A binder for this site on the DUF3225 domain-containing protein from Paracoccaceae has to reconcile two kinds of chemistry. Loops offer carboxylates, hydroxyls and backbone groups that need hydrogen-bond partners once water is displaced, while aromatic and aliphatic patches lie among charged side chains close by.

Target sequence: MDGFDADAVAAEIGAAFEAYERALGANDIEALAGFFWDDPRSTRLGPEGGFYGHAQITAFRRARDVSDTARELFETRIVALTPDLGTATTEYRRLASGRRGAQSQVWMRRPEGWRIVSAHVSLQP

Starting antibody Fv: VH: EVKLDETGGGLVQPGRPMKLSCVASGFDFGFLNINWVRQSPEKGLEWVAQIGTEFESSETYYSDSVKGRFTISRDDSKSSVYLQMNNLRAEDMGIYYCTSSYGNGTYWGQGTLVTVSA VL: DVVMTQTPLSLPVSLGDQASISCRSSQSLQVFGGIYLLHWYLQKPGQSPKLLIYKGSNRLSGVPDRFSGSGSGTDFTLKISRVEAEDLGVYFCSQSLRFPYTFGGGTKLEIK

Every structure and outcome here comes from computation, with nothing measured at the bench. Numbering runs sequentially along each chain rather than by an antibody scheme. Binder residues are marked heavy or light, and all others belong to the target. The parent is the best design so far.

## Round 1: heavy F31I and S57D

The variant with heavy F31I and S57D has far lower predicted target affinity than the parent. In CDR-H1, heavy Phe31 lies against Glu48, Phe51, Phe60 and Ala63 and shares a backbone hydrogen bond with Asp65. Heavy Ser57, in CDR-H2, only grazes Arg99.

The variant cannot be placed reliably on the target, so its contacts are unknown. Losing a ring from an aromatic cluster is a plausible cause, but the added charge could also contribute.

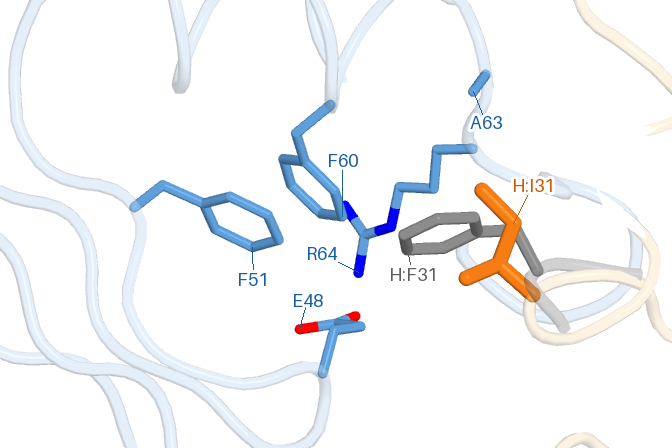
Heavy F31I, with the old side chain in gray, the new one in orange, and target Glu48, Phe51, Phe60 and Ala63 in blue. Throughout, dashed lines are the polar contacts of just the one model drawn; the text counts only contacts that most of the models share.

## Round 2: heavy F55Y

For the heavy F55Y variant, binding is predicted to persist essentially unchanged. Heavy Phe55 in CDR-H2 rests on the target loop residues Pro47 and Glu48, while tyrosine keeps only the Glu48 contact. Its hydroxyl finds no evident partner, and the parent stays.

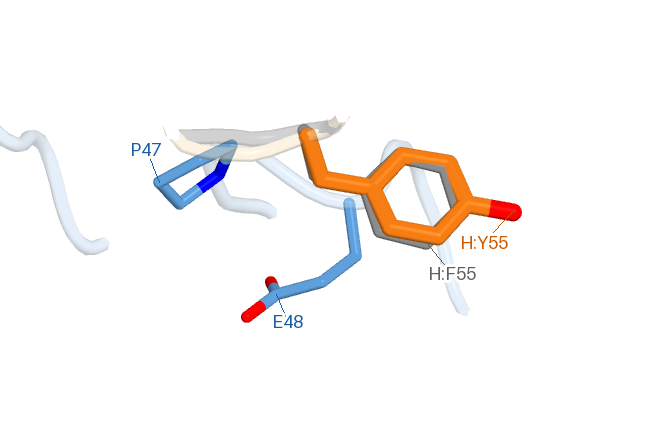
Heavy F55Y beside target Pro47 and Glu48.

## Round 3: heavy S101M and light Y101F

Against the parent, the variant with heavy S101M and light Y101F wins on predicted affinity. Heavy Ser101 in CDR-H3 hardly reaches Asp65 and Ser67. Methionine settles against Ser67, and its backbone hydrogen-bonds to Asp65 and the Val66 main chain. In CDR-L3, light Tyr101 loses its hydroxyl, trading a bond to the Ser67 backbone for ring packing on that residue.

Closer engagement of this target loop may outweigh the lost bond, although neither replacement is tested alone. Both carry forward.

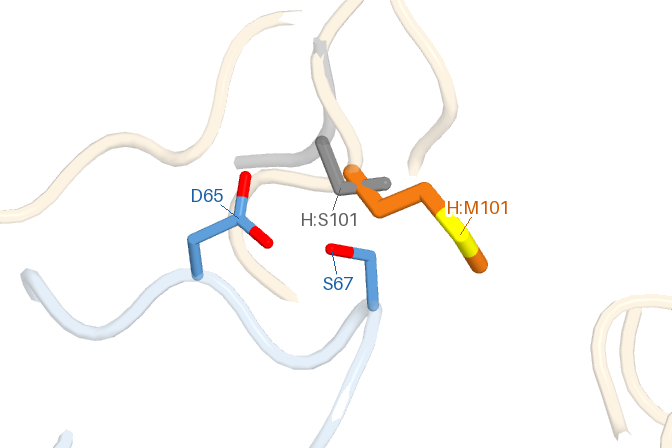
Heavy S101M with target Asp65 and Ser67.

## Round 4: heavy F55G

Variant heavy F55G has higher computed affinity than the parent and takes its place. The ring's packing on Pro47 and Glu48 dwindles to a glancing contact with Pro47, and heavy Ser100 loses its hydrogen bond to Asp65.

These losses do not explain a gain. Glycine may let CDR-H2 adopt a backbone shape that is less accessible with either aromatic residue.

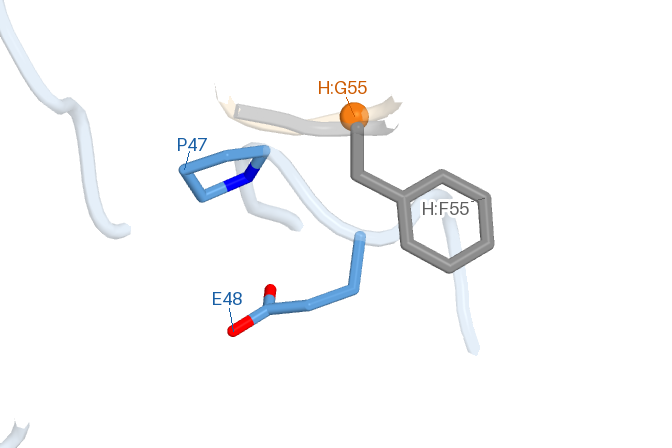
Heavy F55G near target Pro47 and Glu48.

## Round 5: heavy N33H and Q50Y

With heavy N33H and Q50Y, modelled binding deteriorates sharply, and the pair is dropped. In the parent, heavy Asn33 in CDR-H1 hydrogen-bonds to Asp65 and Ser67, and heavy Gln50 in CDR-H2 also bonds to Ser67. Histidine preserves the Asp65 interactions and tyrosine leans on Asp68, but neither bonds to Ser67.

Heavy Ser100 regains its Asp65 bond and light Phe101 reaches Ala96, without rescuing the variant. Exchanging both amides for rings may crowd the loop or leave Ser67 short of partners.

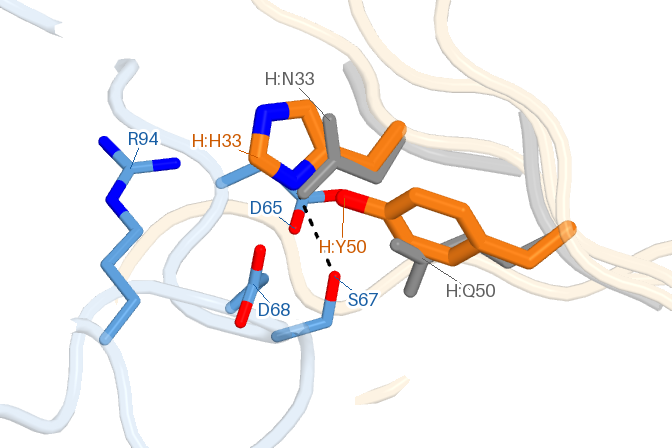
Heavy N33H and Q50Y among target Asp65, Ser67, Asp68 and Arg94.

## Round 6: heavy M101T and light V31I

The variant with heavy M101T and light V31I beats the parent on predicted affinity. Heavy Thr101 gives up packing on Ser67 but keeps the backbone bond to Asp65, and its hydroxyl bonds to both Asp65 and the Val66 backbone. In CDR-L1, light Ile31 retains valine's contact with Leu95 and, being one carbon larger, also reaches Gly25 and Ala70.

Elsewhere, heavy Asp28 meets Ala63, heavy Ser100 bonds to Asp65, and heavy Gly103 pairs backbones with Arg62. Better polar matching and fuller nonpolar packing could both contribute. The two replacements enter the parent together.

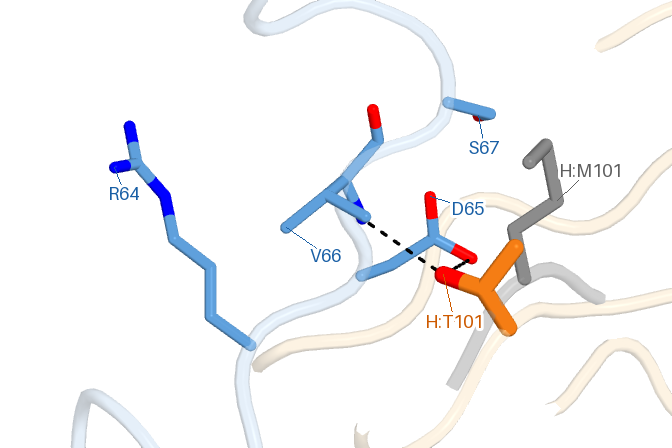
Heavy M101T alongside target Arg64, Asp65, Val66 and Ser67.

## Round 7: heavy Y102Q and light L97R

The variant with heavy Y102Q and light L97R has predicted affinity similar to the parent's. Glutamine touches Ala63 from CDR-H3, as heavy Tyr102 does. In CDR-L3, arginine reproduces light Leu97's packing on Leu95 and its backbone bond with Ala96, though heavy Thr101 loses its bond to Val66.

The methylenes of these polar side chains may supply enough nonpolar surface, and a main-chain bond needs no particular side chain. Neither replacement is kept.

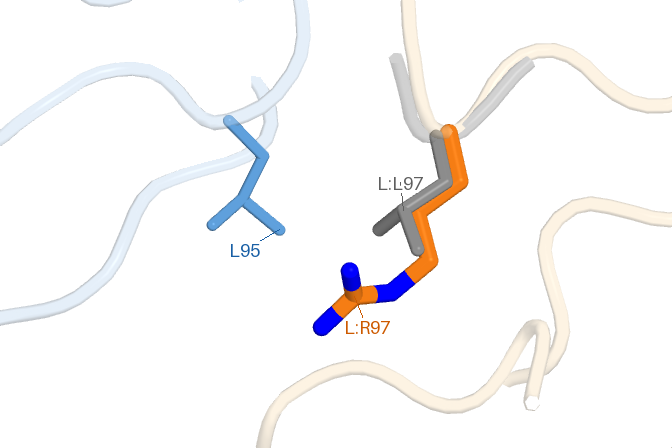
Light L97R next to target Leu95.

## Round 8: light F32H and L97R

For the light F32H and L97R variant, binding is expected to stay about level, so the parent stands. Light Phe32 in CDR-L1 spans Glu18, Glu21 and Arg22 on a target helix. Histidine stays against Glu21 and hydrogen-bonds to Glu18, but leaves Arg22. Light Arg97 again holds Leu95 and Ala96.

The bonds from heavy Thr101 to Val66 and heavy Gly103 to Arg62 disappear. The new polar contact may roughly offset the losses.

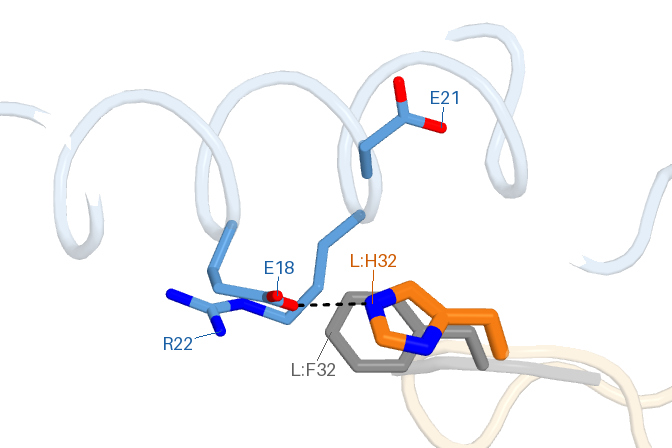
Light F32H facing target Glu18, Glu21 and Arg22.

## Round 9: heavy L32I and N33H

Against the parent, the heavy L32I and N33H variant ties on computed affinity and is not adopted. Heavy Leu32 in CDR-H1 only skims Ala63 and Asp65, whereas isoleucine sits against Asp65. Heavy His33 still touches Asp65 but exchanges asparagine's bonds to Asp65 and Ser67 for one to Asp68.

Light Phe99 and light Phe101 also close in on Asp68, and heavy Thr101 on Asp65, perhaps compensating. Histidine's tolerance here suggests that the loss in round 5 involves heavy Q50Y or that earlier parent's surroundings.

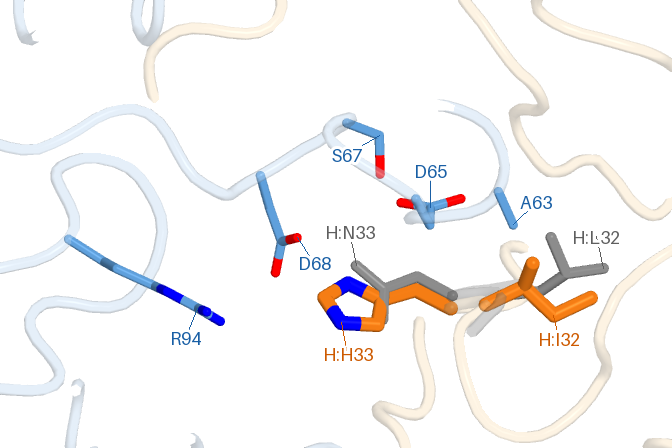
Heavy N33H and L32I with target Ala63, Asp65, Ser67 and Asp68.

## Round 10: heavy L32R

Variant heavy L32R has lower predicted affinity than the parent and is set aside. Arginine does more locally than leucine, bonding to the Ala63 backbone and lying against Asp65. However, heavy Phe31 loses Phe60 and Ala63, and heavy Asp28 also loses Ala63. The new hydrogen bond seems to come at the price of more valuable packing next door.

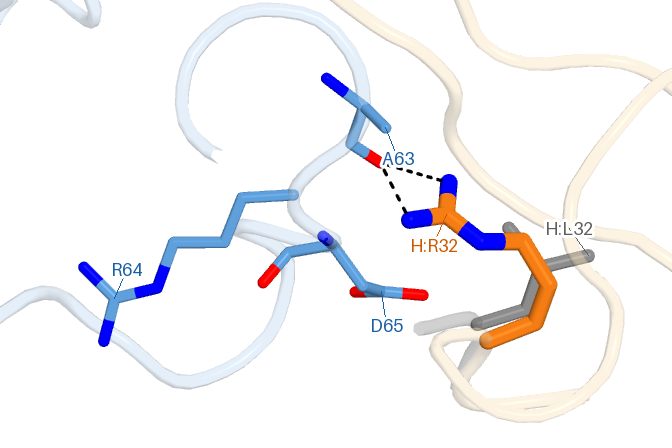
Heavy L32R beside target Ala63, Arg64 and Asp65.

## Round 11: light R98K

For light R98K, modelled binding remains much the same. Both side chains merely brush Leu95 and Ala96 from CDR-L3, and both are positive, which fits a conservative change at a peripheral position. Heavy Asp28 loses Ala63 here too, suggesting that this contact matters little by itself. The parent keeps arginine.

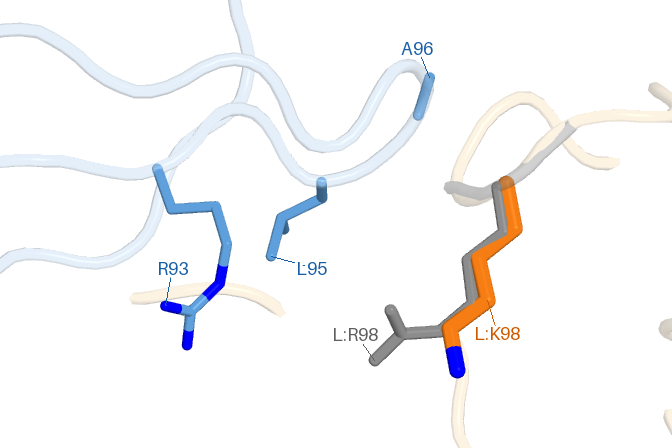
Light R98K near target Arg93, Leu95 and Ala96.

## Round 12: heavy N33H and light S96G

The variant with heavy N33H and light S96G draws level with the parent on predicted affinity. Histidine again bonds to Asp68 in place of Asp65 and Ser67, while resting on both aspartates. Light position 96, in CDR-L3, scarcely meets Ser67 as either serine or glycine.

Heavy Gln50 and light Phe99 gain contact with Asp68, and heavy Thr101 with Ser67, while light Ile31 loses Leu95. This looks like an even exchange, and neither replacement carries forward.

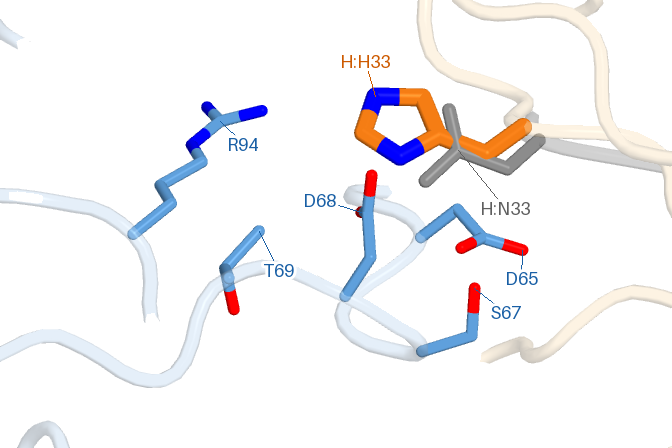
Heavy N33H among target Asp65, Ser67, Asp68 and Thr69.

## Round 13: heavy F31W and E56M

The heavy F31W and E56M variant has far lower computed affinity than the parent and is discarded. Tryptophan still meets Phe51, Phe60 and Ala63, but loses Glu48 and the backbone bond with Asp65. Heavy Thr101 also loses its Asp65 bonds, and heavy Asp28 leaves Ala63.

In CDR-H2, methionine retains heavy Glu56's contacts with Arg99 and Leu123 and adds Pro47. It removes a like-charge approach to Glu48, but also the salt bridge to Arg94. An oversized ring, the missing ion pair, or both could account for the drop.

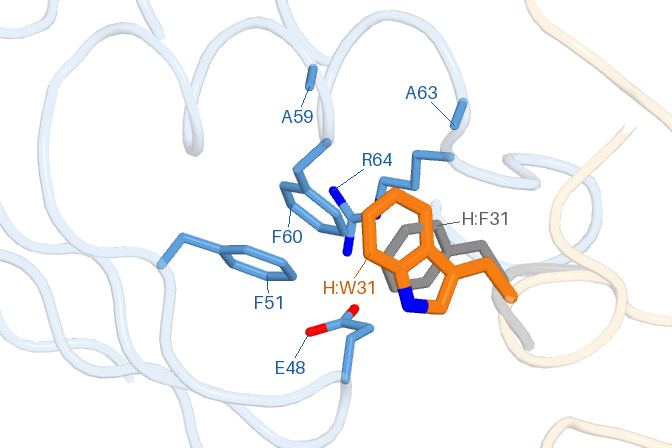
Heavy F31W with target Glu48, Phe51, Phe60 and Ala63.

## Round 14: heavy G55L and T101Y

For the heavy G55L and T101Y variant, binding is predicted to deteriorate, and the parent stays. Leucine restores packing on Glu48. Tyrosine lies against Ser67 but makes none of threonine's bonds to Asp65 and Val66.

Heavy Glu56 gains Pro47, while heavy Asp28 loses Ala63, heavy Gly103 its Arg62 bond, and heavy Asn104 its packing on Asn27. Added bulk may disturb either binder loop, and the two effects cannot be separated.

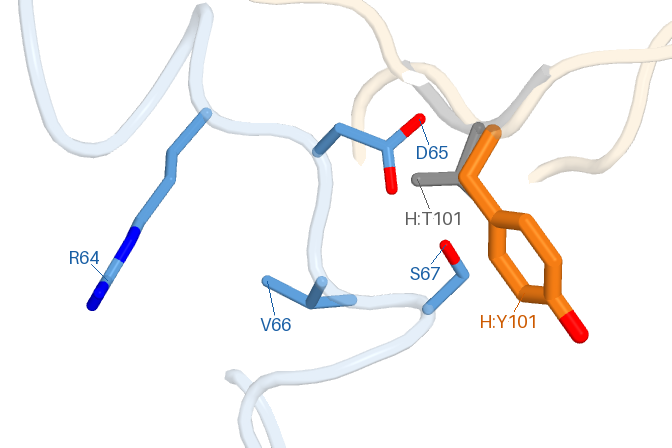
Heavy T101Y alongside target Arg64, Asp65, Val66 and Ser67.

## The final design

The best design is the one from round 6, with predicted binding far better than at the start. It carries heavy F55G and S101T, and light V31I and Y101F.

Final sequence: VH: EVKLDETGGGLVQPGRPMKLSCVASGFDFGFLNINWVRQSPEKGLEWVAQIGTEGESSETYYSDSVKGRFTISRDDSKSSVYLQMNNLRAEDMGIYYCTSTYGNGTYWGQGTLVTVSA VL: DVVMTQTPLSLPVSLGDQASISCRSSQSLQIFGGIYLLHWYLQKPGQSPKLLIYKGSNRLSGVPDRFSGSGSGTDFTLKISRVEAEDLGVYFCSQSLRFPFTFGGGTKLEIK

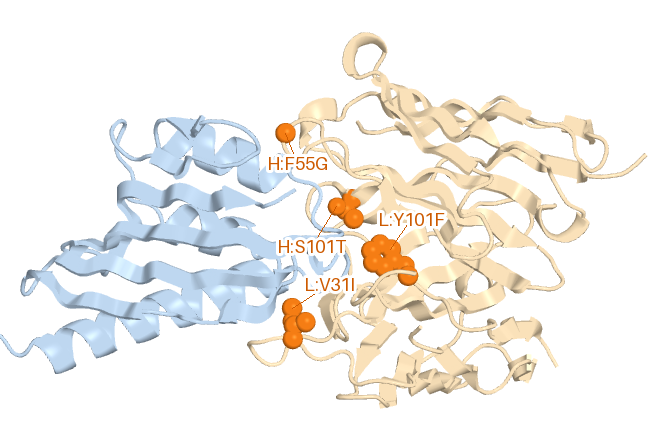
The final complex, with the target in pale blue, the binder in pale orange, and side chains that differ from the start as orange spheres.

## What this target wants

The predictions favor compact hydrogen-bonding side chains around the target loop from Asp65 to Ser67, supplied by heavy Asn33, Gln50, Ser100 and Thr101. Beside them, heavy Phe31 covers Phe51 and Phe60, and heavy Glu56 pairs with Arg94. Nonpolar residues suit the remaining patches: light Ile31 bridges Gly25, Ala70 and Leu95, and light Phe99 and Phe101 meet Ala96. Most of these preferences rest on contacts or paired replacements, and only glycine at heavy 55 is isolated as a gain.

There appears to be latitude at heavy 102 and light 32, 96, 97 and 98, and for histidine at heavy 33 when it bonds to Asp68. The predictions disfavor arginine at heavy 32. With the caution due to paired changes, they also disfavor isoleucine or tryptophan at heavy 31, tyrosine at heavy 50 or 101, leucine at heavy 55, aspartate at heavy 57, and removing the charge at heavy 56. Overall, they favor keeping the aromatic packing and the polar network around Asp65 intact over adding bulk to win another contact.